Fitting a nanobody to a nucleotidyltransferase domain

This site poses a mixed chemical problem: exposed aromatic and aliphatic side chains lie among acidic ones, so a binder must cover greasy surfaces while accommodating negative charge. The target is a nucleotidyltransferase domain-containing protein from Eubacteriales, possibly just one domain of it. All structures and binding outcomes here come from prediction, and none from experiment.

Target sequence: MIEEIRKNHRLMEREKKQIIEQRKQKAIKAANDIAAMLKEKYCVSRVVLFGSLVDGKFDDYSDIDLYVEELEEDYFAALHEAQMIAGEIEVSIACSTDVVDSMRLNIEEKGVQL

Starting nanobody: QVQLQESGGGLVQAGGSLRLSCAVSGSTFGISYMGWYRQAPGKQREFVASIRDDGRTYYRDSVKGRFTISRDNAKNTVYLQMNSLKPEDTAVYYCNALKLKGGLPYRFTPYWGQGTQVTVSS

Residues are numbered sequentially along each chain, without an antibody numbering scheme, and every substitution is in the nanobody. At the start, its Y33, F47, S50, Y58 and L98 surround target F76, while Y37 and R45 meet target H80. In CDR3, Y106 rests on target F50, S92, A94 and M103, K101 pairs with target E90, and R107 pairs with target D63 and D65.

1. What do S50L, P105T and R107Y do to the starting design? Predicted binding is reduced. Originally, S50 in CDR2 touches target F76, P105 in CDR3 grazes target D98, and R107 forms salt bridges. The variant cannot be placed reliably. Losing the positive charge is a plausible cause, though the substitutions cannot be separated. The start remains the current lead.

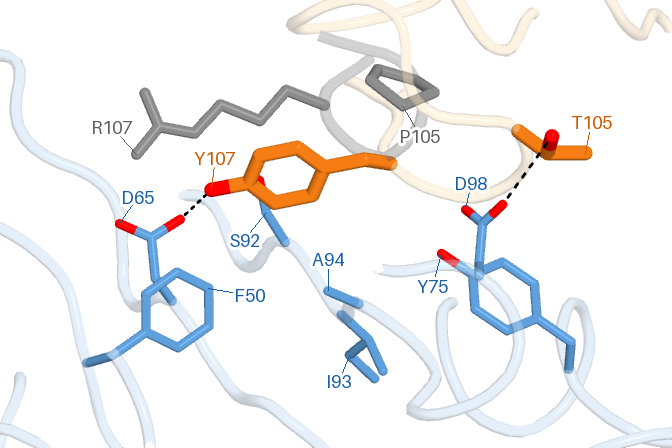
R107Y and P105T near target D65, S92 and D98, with old side chains gray, new ones orange and target residues blue. These views use one predicted model apiece and draw its polar contacts as dashes; the discussion ignores those that don't recur across predictions.

2. How does R107K fare alone? The nanobody is more likely to bind, by the model. Lysine keeps the salt bridges to target D63 and D65 and adds a hydrogen bond and packing with target S92, while binder R52 now reaches target F76. The compact charged tip may fit here better than arginine's broad one. This becomes the current lead.

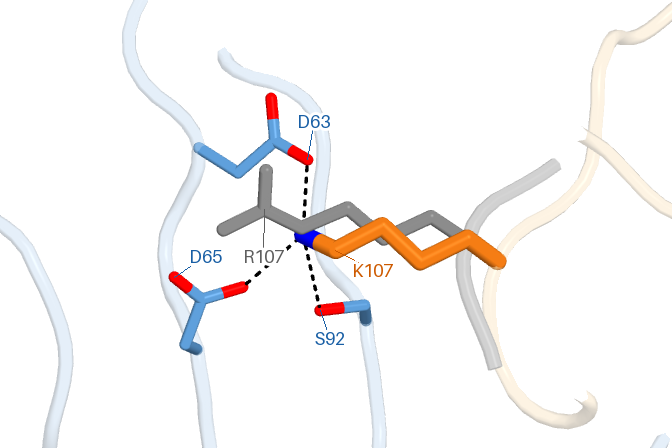
R107K with target D63, D65 and S92.

3. What follows from Y33K, R52I and Y106I? Predicted binding falls sharply. In the current lead, Y33 in CDR1 and R52 in CDR2 lie against target F76, and Y106 spans target S92, I93, A94, D98 and M103. No dependable pose emerges for the variant. Removing both tyrosine rings probably sacrifices broad packing surfaces, so the current lead stands.

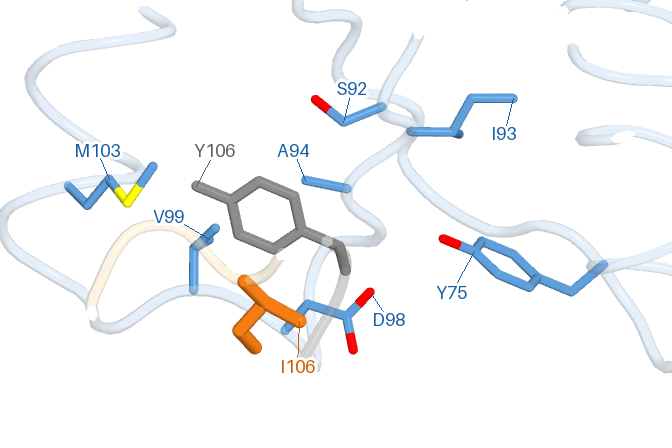
Y106I overlaid on the earlier pose, near target S92, I93, A94 and M103.

4. How does the model respond to R52V, Y58F and F108L? It finds binding much less likely. Beforehand, R52 contacts target F76, Y58 in CDR2 skims target E73 and D74, and F108 in CDR3 sits against target Y75, F76 and L79. The new complex is uncertain. Smaller side chains may leave this hydrophobic patch poorly covered, and none is kept.

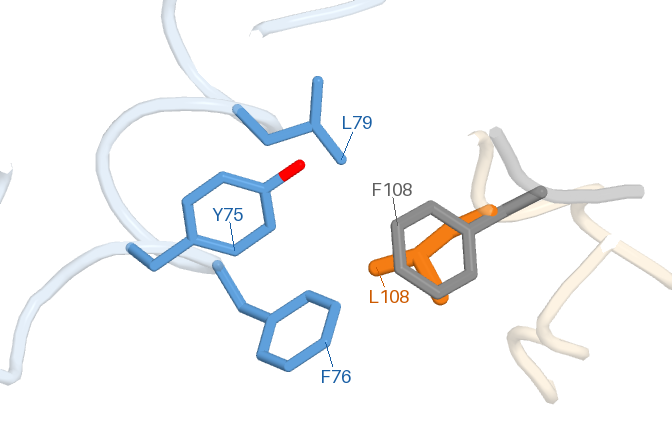
F108L overlaid on the earlier pose, beside target Y75, F76 and L79.

5. What happens with F29S, S50I and L100R? Predicted binding is greatly improved. S50 has no lasting contact in the current lead, whereas I50 settles against target F76. Positions 29 and 100 make no stable contact before or after. Binder Q44 gains target M84, and R45 gains packing and a backbone hydrogen bond with target H80. Meanwhile, R52 leaves target F76, and hydrogen bonds from Y37 to target H80 and K107 to target S92 disappear. Isoleucine's hydrophobic bulk is an appealing explanation, but is not isolated. All three substitutions carry forward.

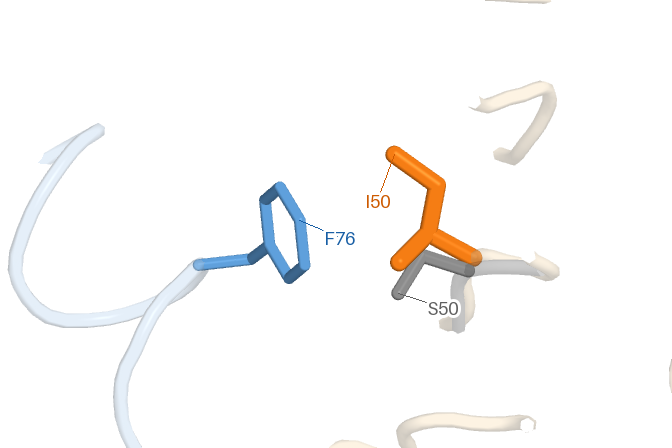
S50I beside target F76, with the old binder overlaid on the new pose.

6. What is the effect of K107N? The design is far less likely to bind, by the model. K107 bridges to target D63 and D65, and with asparagine no trustworthy pose is found. This single substitution suggests that a short, neutral amide cannot replace a long, positive side chain beside these carboxylates. Lysine stays.

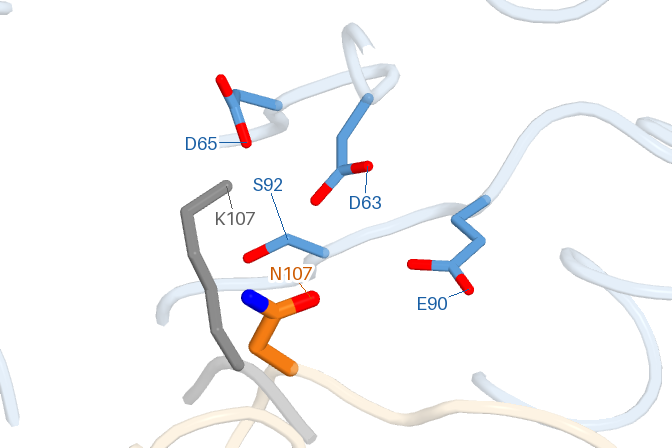
K107N with target D63, D65, E90 and S92.

7. Where do R56Q, L98V, P105F and F108Y take the design? They bring a large drop in predicted binding. In the current lead, L98 in CDR3 meets target F76 and P105 meets target D98, while R56 brushes target E73 and F108 brushes target Y75 and E90. The variant's placement is unresolved. Valine may fall short of the target ring, or losing proline may loosen the loop. The set is discarded.

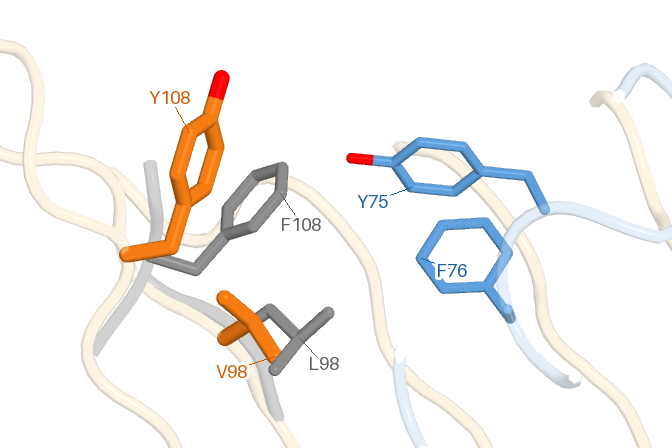
F108Y and L98V overlaid on the earlier pose, near target Y75 and F76.

8. What comes of Y58S, Y59K and L98F? Predicted binding is strongly reduced. Position 58 trades its packing against target F76 for a hydrogen bond to the backbone of target E73. Position 59 loses its faint contact with E73, and F98 touches F76 as leucine does. Binder D61 also no longer sits close to the like charge of target D74. The polar gains apparently fail to repay the missing ring at 58, although F98 may contribute. The current lead holds.

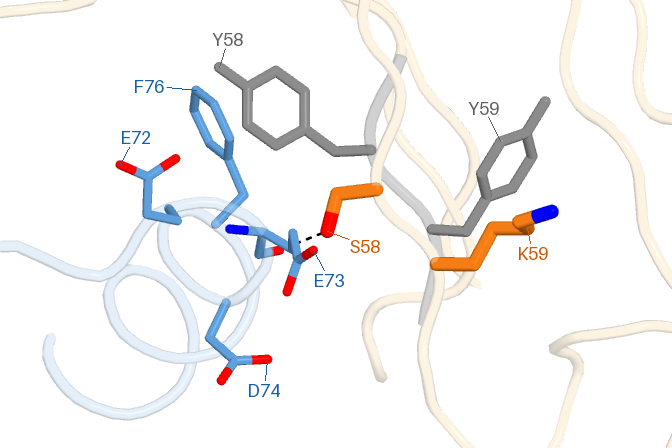
Y58S and Y59K near target E72, E73, D74 and F76.

9. How do I50S, R100A, P105R and F108Y perform together? Binding becomes much less likely in the model. S50 still touches target F76, R105 takes over proline's contact with target D98, and Y108 leans more fully on target Y75. Position 100 stays out of contact. However, binder Q44, R45 and Y58 lose their packing with target M84, H80 and F76, respectively. The cost seems spread across the interface, and nothing carries forward.

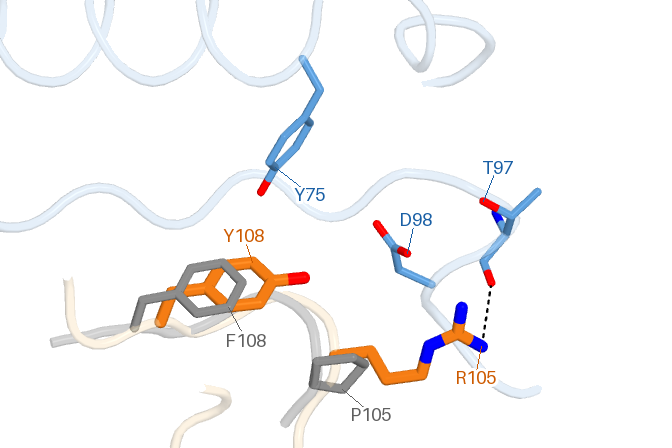
F108Y and P105R near target Y75, T97 and D98.

10. What do T57S, Y58A and Y106W change? They lower predicted binding steeply. In the current lead, T57 only grazes target E73, but Y58 covers target F76 and Y106 nestles among target F50, S92, I93, A94, D98 and M103. The model cannot settle on a new pose. Alanine removes a ring and tryptophan may crowd its site, so either could be responsible. The current lead is retained.

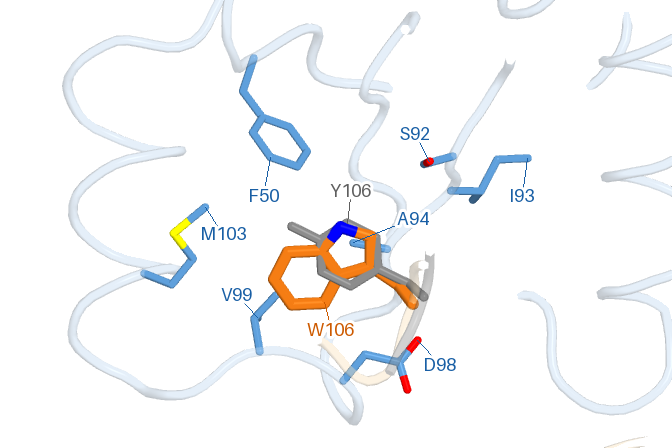
Y106W among target F50, S92, I93, A94 and M103.

11. What results from M34V, Y58W, G103S and P110S? Predicted binding is improved. W58 preserves tyrosine's contact with target F76, extends over target E73 and hydrogen-bonds to the backbone of target E72. Framework W112 also gains target H80. The other substituted positions have no persistent target contact before or after. The indole's larger face and NH donor offer a likely explanation, though indirect effects remain possible. All four substitutions enter the current lead.

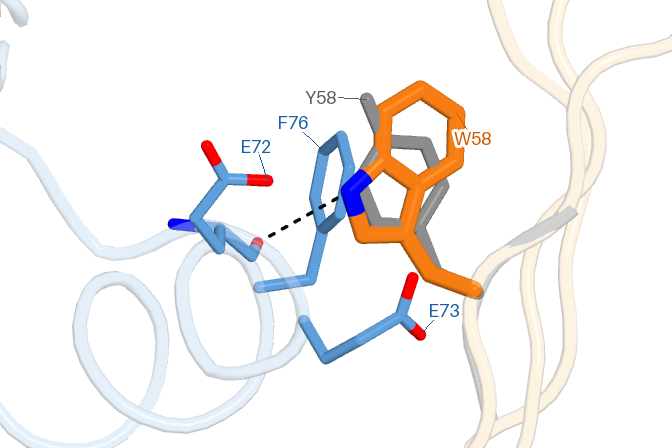
Y58W with target E72, E73 and F76.

12. How does the design take I50W, T57R and K107Q? By the model, it is far less likely to bind. Before the change, I50 adjoins target F76, T57 skims target E73, and K107 pairs with target D63 and D65. No credible pose results. Glutamine removes the charge, as asparagine does in trial 6, and tryptophan may be too bulky at 50. None is adopted.

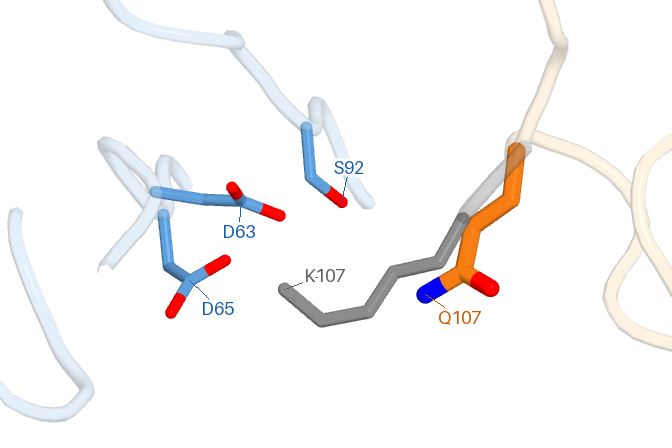
K107Q with target D63, D65 and S92.

13. What if Y33L, I50L and F108L are combined? Predicted binding is heavily reduced. Y33 and I50 flank target F76 in the current lead, and F108 lightly touches target Y75 and E90. The variant has no well-defined placement. Since leucine is hydrophobic too, shape may matter as much as greasiness at one or more of these positions. The current lead stays.

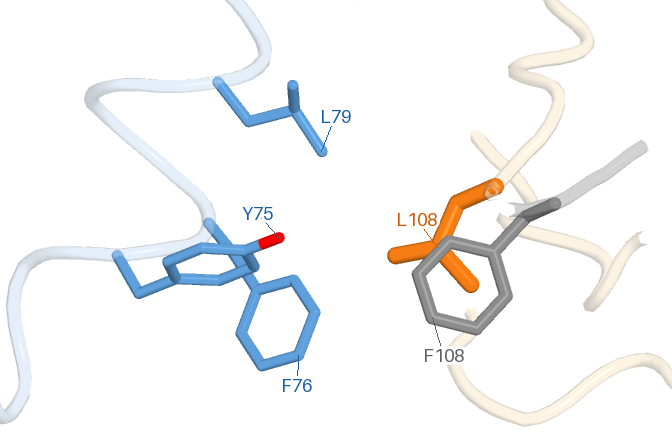
F108L near target Y75, F76 and L79.

14. What is the outcome of R56K, Y59R, K101T and F108V? The model rates binding as much less likely. R56, Y59 and F108 make only glancing target contacts beforehand, whereas K101 in CDR3 forms a salt bridge with target E90. The variant's pose is unreliable. Threonine cannot supply that charge, making it a suspect without proving it the cause. These substitutions are dropped.

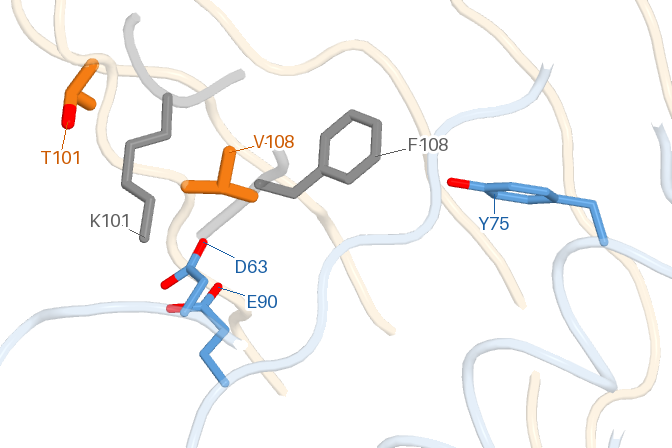
F108V and K101T overlaid on the earlier pose, near target D63, Y75 and E90.

15. What does Y33H do by itself? Predicted binding is essentially unchanged. Histidine lies against target F76 just as tyrosine does, suggesting that a smaller flat ring serves here and the hydroxyl is dispensable. With no clear gain, the current lead keeps Y33.

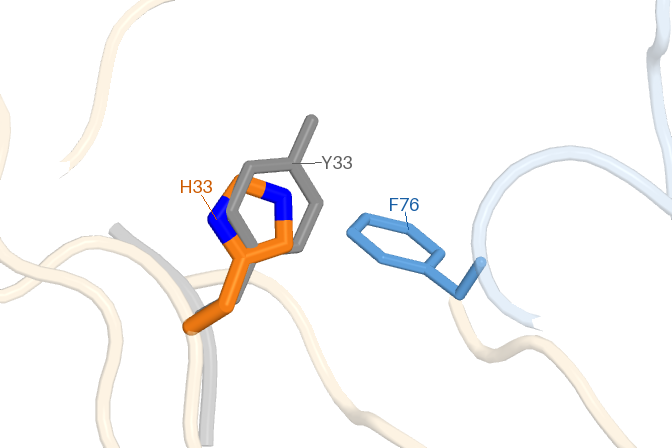
Y33H beside target F76.

16. What does W58D do on its own? Predicted binding drops markedly. Tryptophan's packing with target E73 and F76 and its hydrogen bond to the E72 backbone give way to a marginal contact with target D74. Aspartate removes the ring and brings negative charge to an acidic stretch, and both probably hurt. W58 stays.

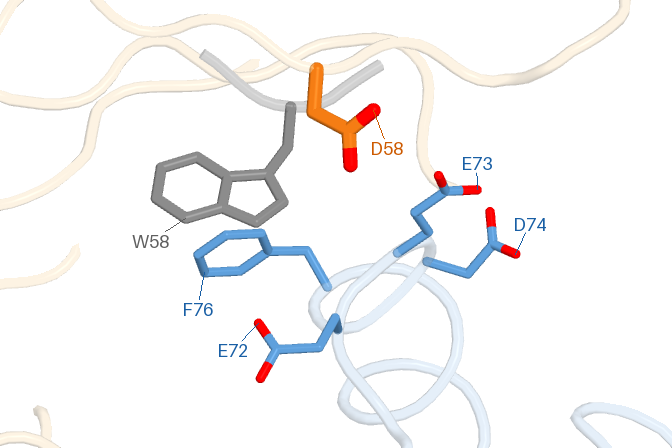
W58D near target E72, E73, D74 and F76.

The best design overall comes from trial 11. It carries F29S, M34V, S50I, Y58W, L100R, G103S, R107K and P110S, has a confidently modelled interface, and is predicted to be far more likely to bind than the start.

Final nanobody: QVQLQESGGGLVQAGGSLRLSCAVSGSTSGISYVGWYRQAPGKQREFVAIIRDDGRTWYRDSVKGRFTISRDNAKNTVYLQMNSLKPEDTAVYYCNALKRKGSLPYKFTSYWGQGTQVTVSS

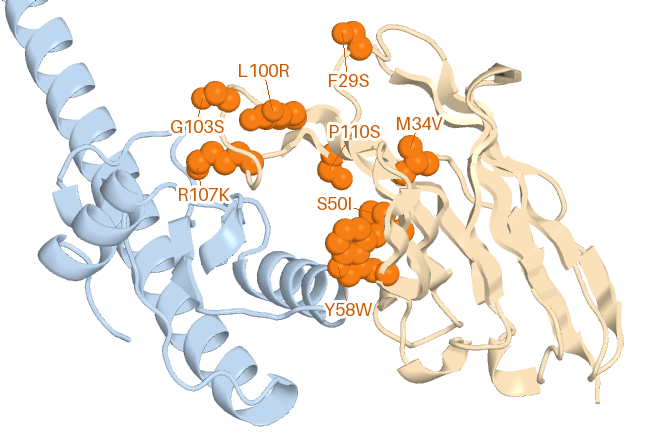
The final complex, with the target pale blue, the binder pale orange and side chains that differ from the start as orange spheres.

The predictions favor enclosing target F76 with aromatic and aliphatic side chains: tyrosine or histidine at binder position 33, F47, I50, L98, and W58, which also reaches the target backbone at E72. Framework Y37, R45 and W112 cover target H80, and Q44 meets target M84. In CDR3, the favored arrangement puts Y106 against the target surface around A94 and M103, K101 opposite target E90, and a positive charge, preferably lysine, at 107 opposite target D63 and D65.

The clearest things to avoid are a neutral side chain at 107 and aspartate at 58. Replacing K101, P105, Y106 or F108, or putting leucine or tryptophan at 50, also accompanies reduced predicted binding, but only alongside other substitutions, so those cautions are less certain.